# Mutations in a minibinder against a HicB family antitoxin

The target was a type II toxin-antitoxin system HicB family antitoxin from Micromonosporaceae.

Target sequence: MSTKTYKVIVTREENAWLADVPELDGTHTYARSLPALDQSVREVIAMVEDLPDGAESGLRISYEYHTGNPALDEAAAQLRALRDRVRLDEQRIAQQTAELAKEMVSRHALSVRDAAALIGVAPQRISQVAPRKSTLAGVRLRRARDIPSGSISAAKTPTSAVKVAKNPKSSANLEVPRESGRRR

Starting binder sequence: MEELRRAAEALKEFIRYYPGSPGFREVLRELQREFWGNFFEISKAERREFYKEHPEEFREFSEAWREARR

Predicted structure:
């Protein structure tokens, strides 16, 4: 589900930071630090949009910073963009890994070890995203991991991204005859 | 709340009656800092109520700041 992302322009003013939300009338604020400014921006947007109490923590915000030094601003923005790109690529790799692993194991009868070698991950990862025997017909296998609000987890793909496969509880007891269904 | 109302009235009066005055941007910045400082000293429920009573003032303040920042 896609939520609107608010652009927020932040300007350094002596020992404080002022924020403006150009897409919304009546929406600017200030704080003495950037973490405090983020809180103030979220509250002001929620007031202007008349959002329920507590909804401001889930707002998606794209900050553009102006410190007074354009070269510094550009370098920082480029580094943030690079970190976002890596994070998005890691999310895409995790999604494609899960999809391909499921296909290899369920449709092409590849072993977990062989699928892992073909994709380039540990076999344990294949077992997590492509459970061998599944009676999960009612489970939503397409659930993508949601990262709450704009947090920068640039270095990791949380393993919870693959828990989409985990919907089985003690599936060790649950048996259908393997696909042994067969051939026939 | 009393201080917030005074800060809002001072800011509103300045924007309406002194546009283009010498030092307008610097005075506007100081009045804005005073307004926001008072605004965040009251409770969150009071802030929502103040905004609901004064939505046009928030628009006026934001527009004046956007113009002065340019």
């Amino acid at each position: 589900m896609s939520t609107k992302t608010y652009k927020v322009i932040v300007t350094r003013e002596e020992n404080a930071w002022l924020a403006d939300v150009p897409e919304l009338d009546g929406t600017h604020t200030y704080a003495r630090s950037l973490p405090a400014l983020d809180q103030s921006v979220r509250e002001v947007i929620a007031m202007v949009e008349d959002l329920p109490d507590g909804a401001e923590s889930g707002l998606r915000i794209s900050y553009e910073y102006h410190t007074g030094n354009p070269a510094l601003d550009e370098a920082a923005a480029q580094l943030r963009a690079l970190r976002d790109r890596v994070r998005l690529d890691e999310q895409r790799i995790a999604q494609q890994t899960a999809e391909l692993a499921k296909e290899m194991v369920s449709r092409h009868a590849l072993s977990v070890r062989d699928a892992a070698a073909l994709i380039g991950v540990a076999p344990q990862r294949i077992s997590q995203v492509a459970p061998r025997k599944s009676t999960l017909a009612g489970v939503r296998l397409r659930r993508a991991r949601d990262i709450p609000s704009g947090s920068i987890s640039a270095a990791k793909t949380p393993t919870s991204a693959v828990k989409v496969a985990k919907n089985p509880k003690s599936s060790a007891n649950l048996e259908v005859p393997r696909e042994s269904g067969r051939r026939r | 709340m009393e201080e917030l109302r005074r800060a809002a009235e001072a800011l509103k009066e300045f924007i309406r009656y002194y546009p283009g005055s010498p030092g307008f941007r610097e005075v506007l910045r100081e009045l804005q800092r005073e307004f926001w400082g008072n605004f965040f000293e009251i409770s969150k429920a009071e802030r929502r109520e103040f905004y609901k009573e004064h939505p046009e003032e928030f628009r006026e303040f934001s527009e004046a700041w956007r113009e002065a920042r340019r």

All structures and effects on binding described here were computed rather than measured.

## W to F at position 36

Mutating W to F at position 36 was predicted to be neutral, so the starting design remained the template, the best design so far. In binder helix 2, W36 had hydrogen-bonded to target H28 and lain against H28, T29, Y30 and V44. Phenylalanine, smaller and lacking the indole NH, lost the bond and the V44 contact at no evident cost.

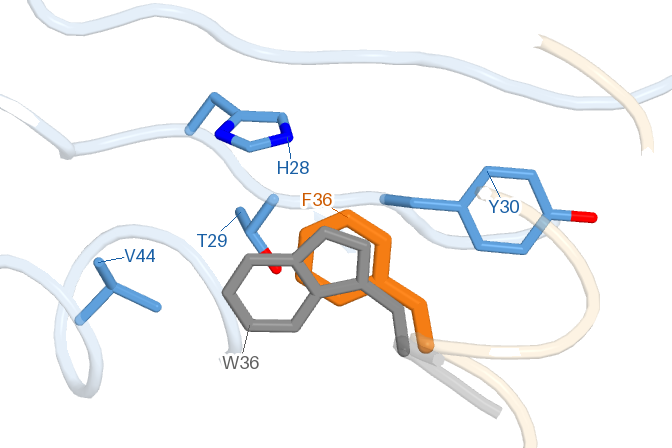
W to F at position 36, with the old side chain gray, the new one orange and target H28, T29, Y30 and V44 blue. Each close-up shows one of several predicted models, with close polar atoms joined by dashes; the description keeps to bonds found in a majority of the models.

## K to I at position 44, K to S at 52, F to M at 58

Predicted affinity decreased sharply with K to I at position 44, K to S at 52 and F to M at 58. The variant could not be placed reliably on the target. Binder K44 had formed salt bridges with target D53 and E56, which isoleucine cannot make. Binder F58 had grazed target G26 and M47, while position 52 had no stable partner. No mutation could be blamed individually.

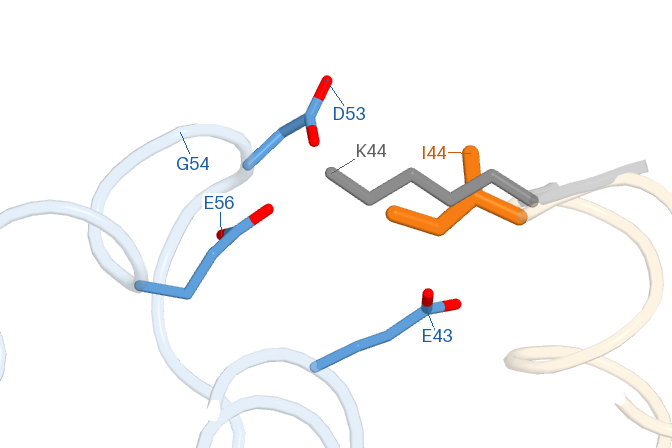
K to I at position 44, overlaid on the template pose, near target E43, D53 and E56.

## R to L at position 33, R to K at 59

Together, R to L at position 33 and R to K at 59 left predicted affinity about unchanged and were not retained. Position 33 exchanged a salt bridge with target E14 and a hydrogen bond to the E13 backbone for packing against A16 and Y30. Position 59 moved from target D25 to G26. Gains and losses may have balanced.

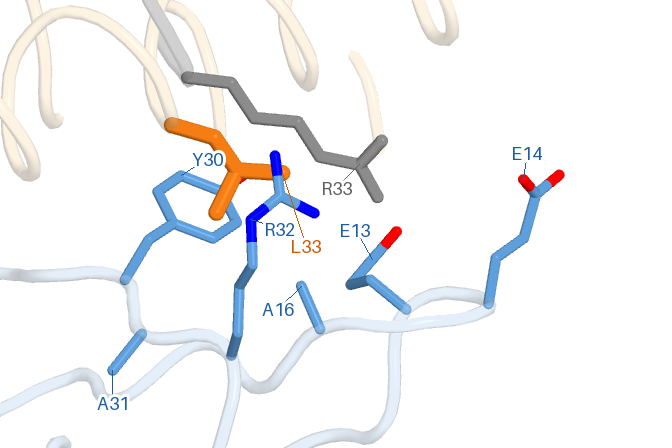
R to L at position 33, near target E13, E14, A16 and Y30.

## F to L at position 58

On its own, F to L at position 58 was predicted to be strongly deleterious, and no reliable binding mode emerged. The light contacts of F58 with target G26 and M47 did not explain so large an effect. The ring may instead have supported the position of binder helix 4.

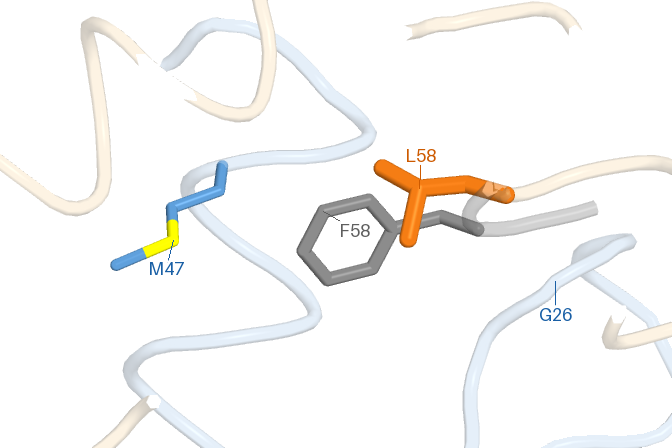
F to L at position 58, beside target G26 and M47.

## W to H at position 36, K to N at 52, W to Y at 65

Combining W to H at position 36, K to N at 52 and W to Y at 65 was predicted to destabilize the complex greatly, leaving its geometry uncertain. Both binder tryptophans had contacted target H28, and W65 had also covered target E13 and L18. Shrinking both plausibly removed too much packing surface.

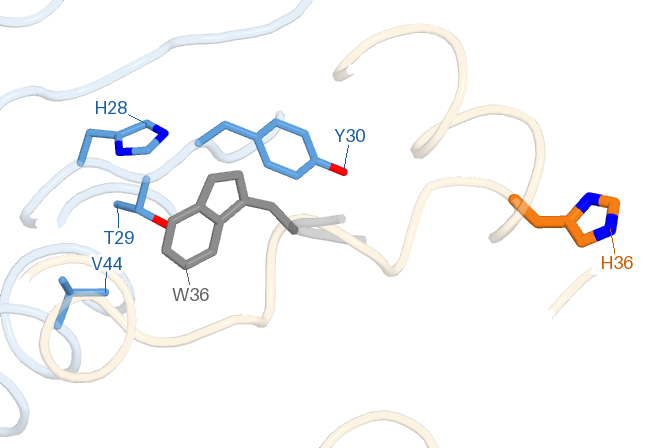
W to H at position 36, overlaid on the template pose, near target H28, T29, Y30 and V44.

## R to G at position 48

The mutation R to G at position 48 decreased predicted affinity. Arginine had rested against target M47 and hydrogen-bonded to the L51 backbone, whereas glycine only brushed M47. Binder K44 also lost its packing with target E43. Glycine's flexibility may additionally have weakened binder helix 3.

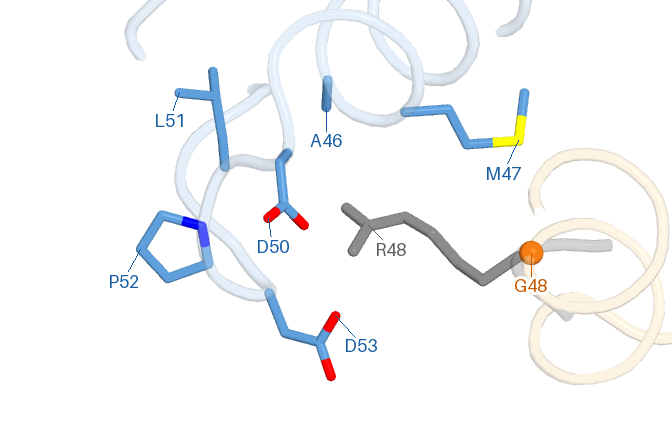
R to G at position 48, near target A46, M47, D50 and L51.

## R to M at position 33, R to L at 69

The variant with R to M at position 33 and R to L at 69 was predicted to stabilize the complex and became the template. Methionine gave up polar bonds to target E13 and E14 and settled against Y30. Leucine lost a hydrogen bond to target T11 and a salt bridge with D20, and scarcely reached E13. Nonpolar packing against the tyrosine may have outweighed these losses, although neither mutation was tested alone.

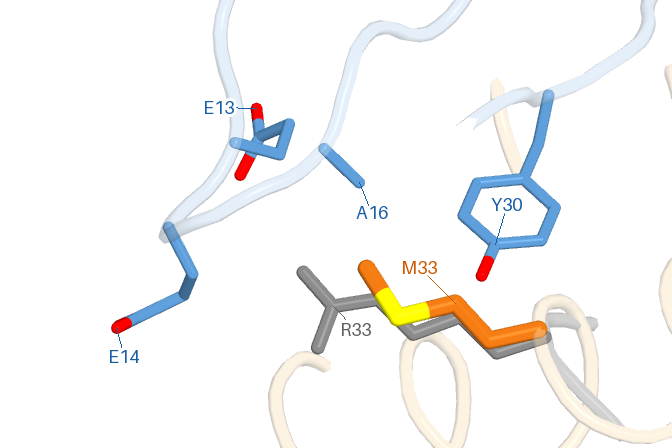
R to M at position 33, near target E13, E14, A16 and Y30.

## Q to D at position 32

Predicted affinity increased with Q to D at position 32, which was carried forward. Both side chains touched and hydrogen-bonded to target H28, but the shorter, charged aspartate may have held the imidazole more favorably. Elsewhere, binder W65 gained packing with target H28, and binder R48 a hydrogen bond to the backbone of target A46.

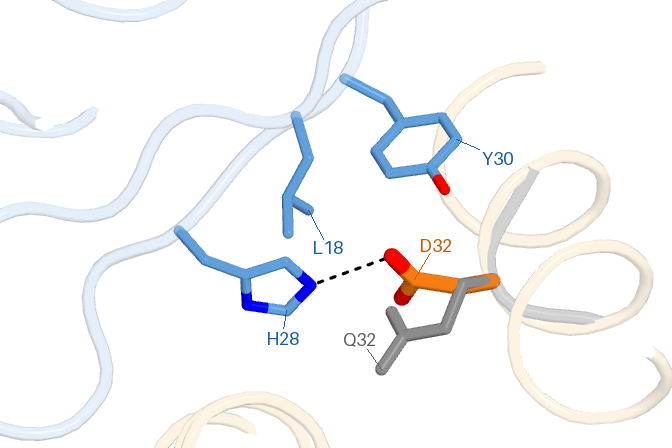
Q to D at position 32, near target L18, H28 and Y30.

## R to Y at position 29, F to Y at 40, R to L at 48

Jointly, R to Y at position 29, F to Y at 40 and R to L at 48 were predicted to be highly deleterious. Position 29 lost its salt bridges with target E13 and E14. Position 48 still touched target M47 but lost the D50 salt bridge and backbone bonds to A46 and L51. A new hydrogen bond from binder Y40 to target T29 apparently could not compensate.

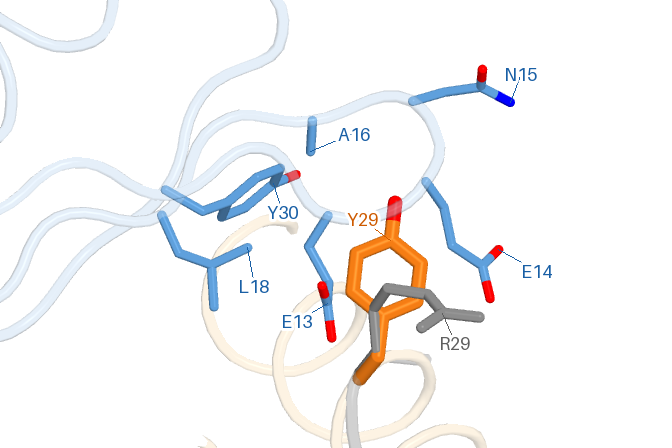
R to Y at position 29, near target E13, E14, A16 and Y30.

## K to A at position 44, F to L at 58, R to A at 59

A large decrease in predicted affinity followed K to A at position 44, F to L at 58 and R to A at 59. Position 44 lost its packing with target E43 and salt bridge with E56, position 58 no longer reached target M47, and position 59 only skimmed target G26. Given its earlier effect alone, the leucine probably contributed.

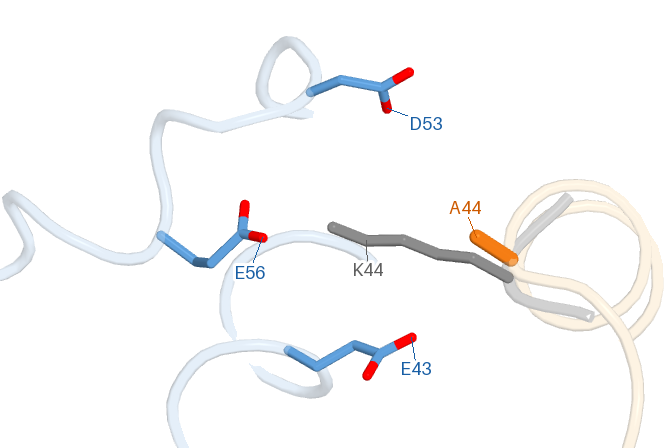
K to A at position 44, near target E43, D53 and E56.

## Y to F at position 51, K to R at 52, S to L at 62

Introducing Y to F at position 51, K to R at 52 and S to L at 62 was predicted to destabilize the complex severely. The binder shifted, position 51 lost contact with target V48, and binder R25 lost its salt bridge with target E13. Leucine, like serine, lay against target G26, where its bulk may have encouraged the shift.

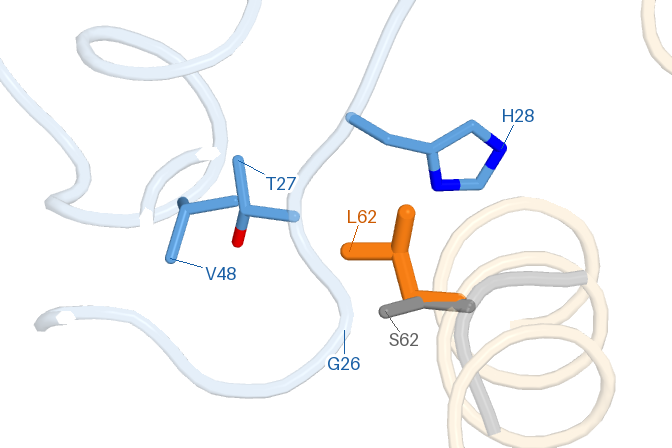
S to L at position 62, with the template overlaid on the new pose, near target G26, T27 and H28.

## Y to I at position 51

Predicted affinity decreased steeply with Y to I at position 51. Tyrosine had spanned target M47 and V48, but isoleucine reached only M47. Neighboring contacts rearranged, and new salt bridges with target D50 and D53 did not rescue the variant. This hydrophobic patch seemed to need tyrosine's reach.

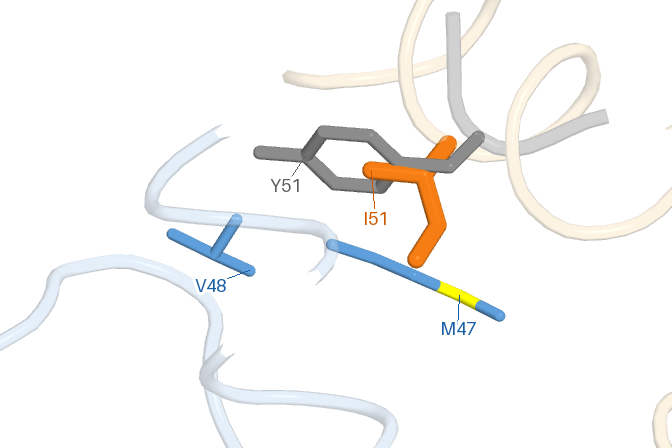
Y to I at position 51, beside target M47 and V48.

## W to F at position 36 in the updated template

This time, W to F at position 36 was predicted to be deleterious. Phenylalanine again lost the hydrogen bond to target H28 and the V44 contact, but now lost Y30 too. That further loss may explain why a mutation tolerated in one template was costly in another.

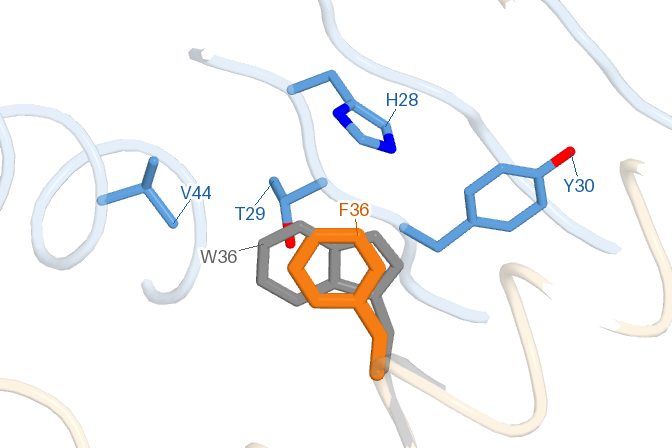
W to F at position 36, near target H28, T29, Y30 and V44.

## R to Q at position 59

Changing R to Q at position 59 was predicted to be neutral, and the template was kept. Glutamine maintained contact with target G26 but not D25, suggesting that the latter contributed little.

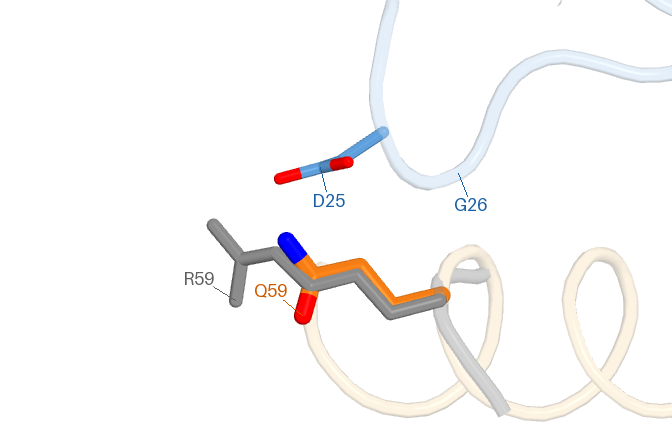
R to Q at position 59, beside target D25 and G26.

## M to F at position 33, G to D at 37, S to T at 62

The combination of M to F at position 33, G to D at 37 and S to T at 62 was predicted to be beneficial and gave the new template. Phenylalanine extended the packing from target Y30 to E13 and A16. Where glycine had lacked a partner, aspartate touched and hydrogen-bonded to target Y30 and formed a salt bridge with R32. Threonine kept the contact with target G26, packed against H28 and hydrogen-bonded to both H28 and the T27 backbone. Any of the three could have contributed.

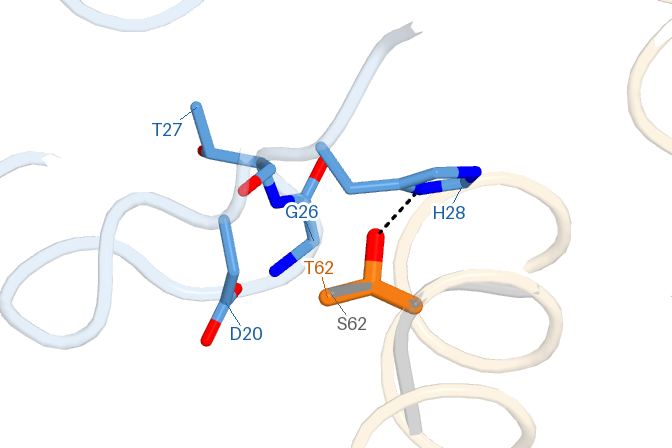
S to T at position 62, near target G26, T27 and H28.

## F to L at position 33, F to I at 39, F to L at 40

Mutating F to L at position 33, F to I at 39 and F to L at 40 was predicted to destabilize the complex. Position 33 traded target E13 and A16 for R32, position 39 lost target M47, and position 40 largely withdrew from target S40. Binder D37 also lost its hold on target Y30. The smaller aliphatic side chains presumably filled these sites less well than the rings.

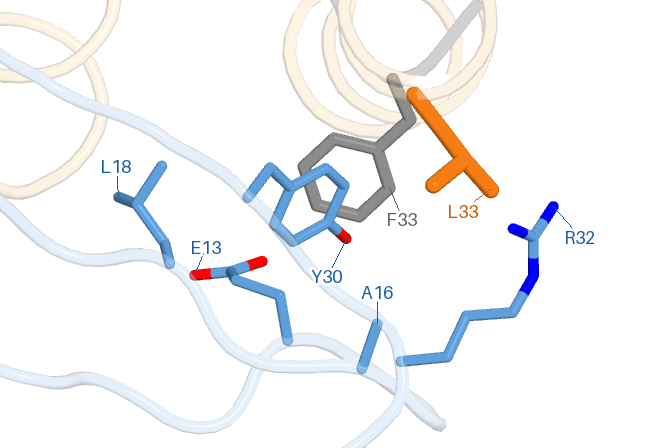
F to L at position 33, near target E13, A16, Y30 and R32.

## The resulting design and the target's preferences

The best design carried Q to D at position 32, R to F at 33, G to D at 37, S to T at 62 and R to L at 69. Its interface was modelled confidently, and its predicted affinity was far above that of the starting binder.

Final binder sequence: MEELRRAAEALKEFIRYYPGSPGFREVLRELDFEFWDNFFEISKAERREFYKEHPEEFREFTEAWREALR

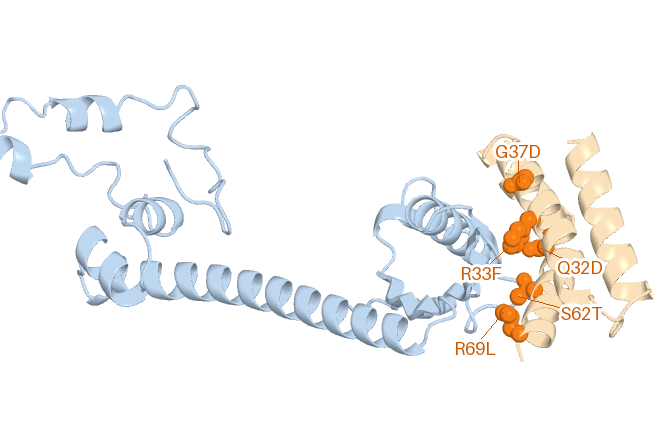
The final complex, with the target pale blue, the binder pale orange and the mutated side chains as orange spheres.

Around target H28 and Y30, the predictions favored the binder aromatics F33, W36 and W65, together with the short hydrogen-bonding residues D32, D37 and T62. At the hydrophobic patch of target M47 and V48, they favored binder Y51 and F58, with less direct support for F39. Basic binder residues complemented the acidic surroundings: R25 and R29 at target E13 and E14, K44, R47 and R48 at target E56, E43 and D50 respectively, and R66 at target D20. Of these, only binder R48 was tested alone.

Binder position 59 tolerated glutamine, and arginine at 69 appeared dispensable. The predictions disfavored smaller rings at 36 in the later template, aliphatic replacements at 51 and 58, and glycine at 48. On evidence from combined mutations only, they also argued against leucine at 62 and against removing the positive charge at 29 or 44.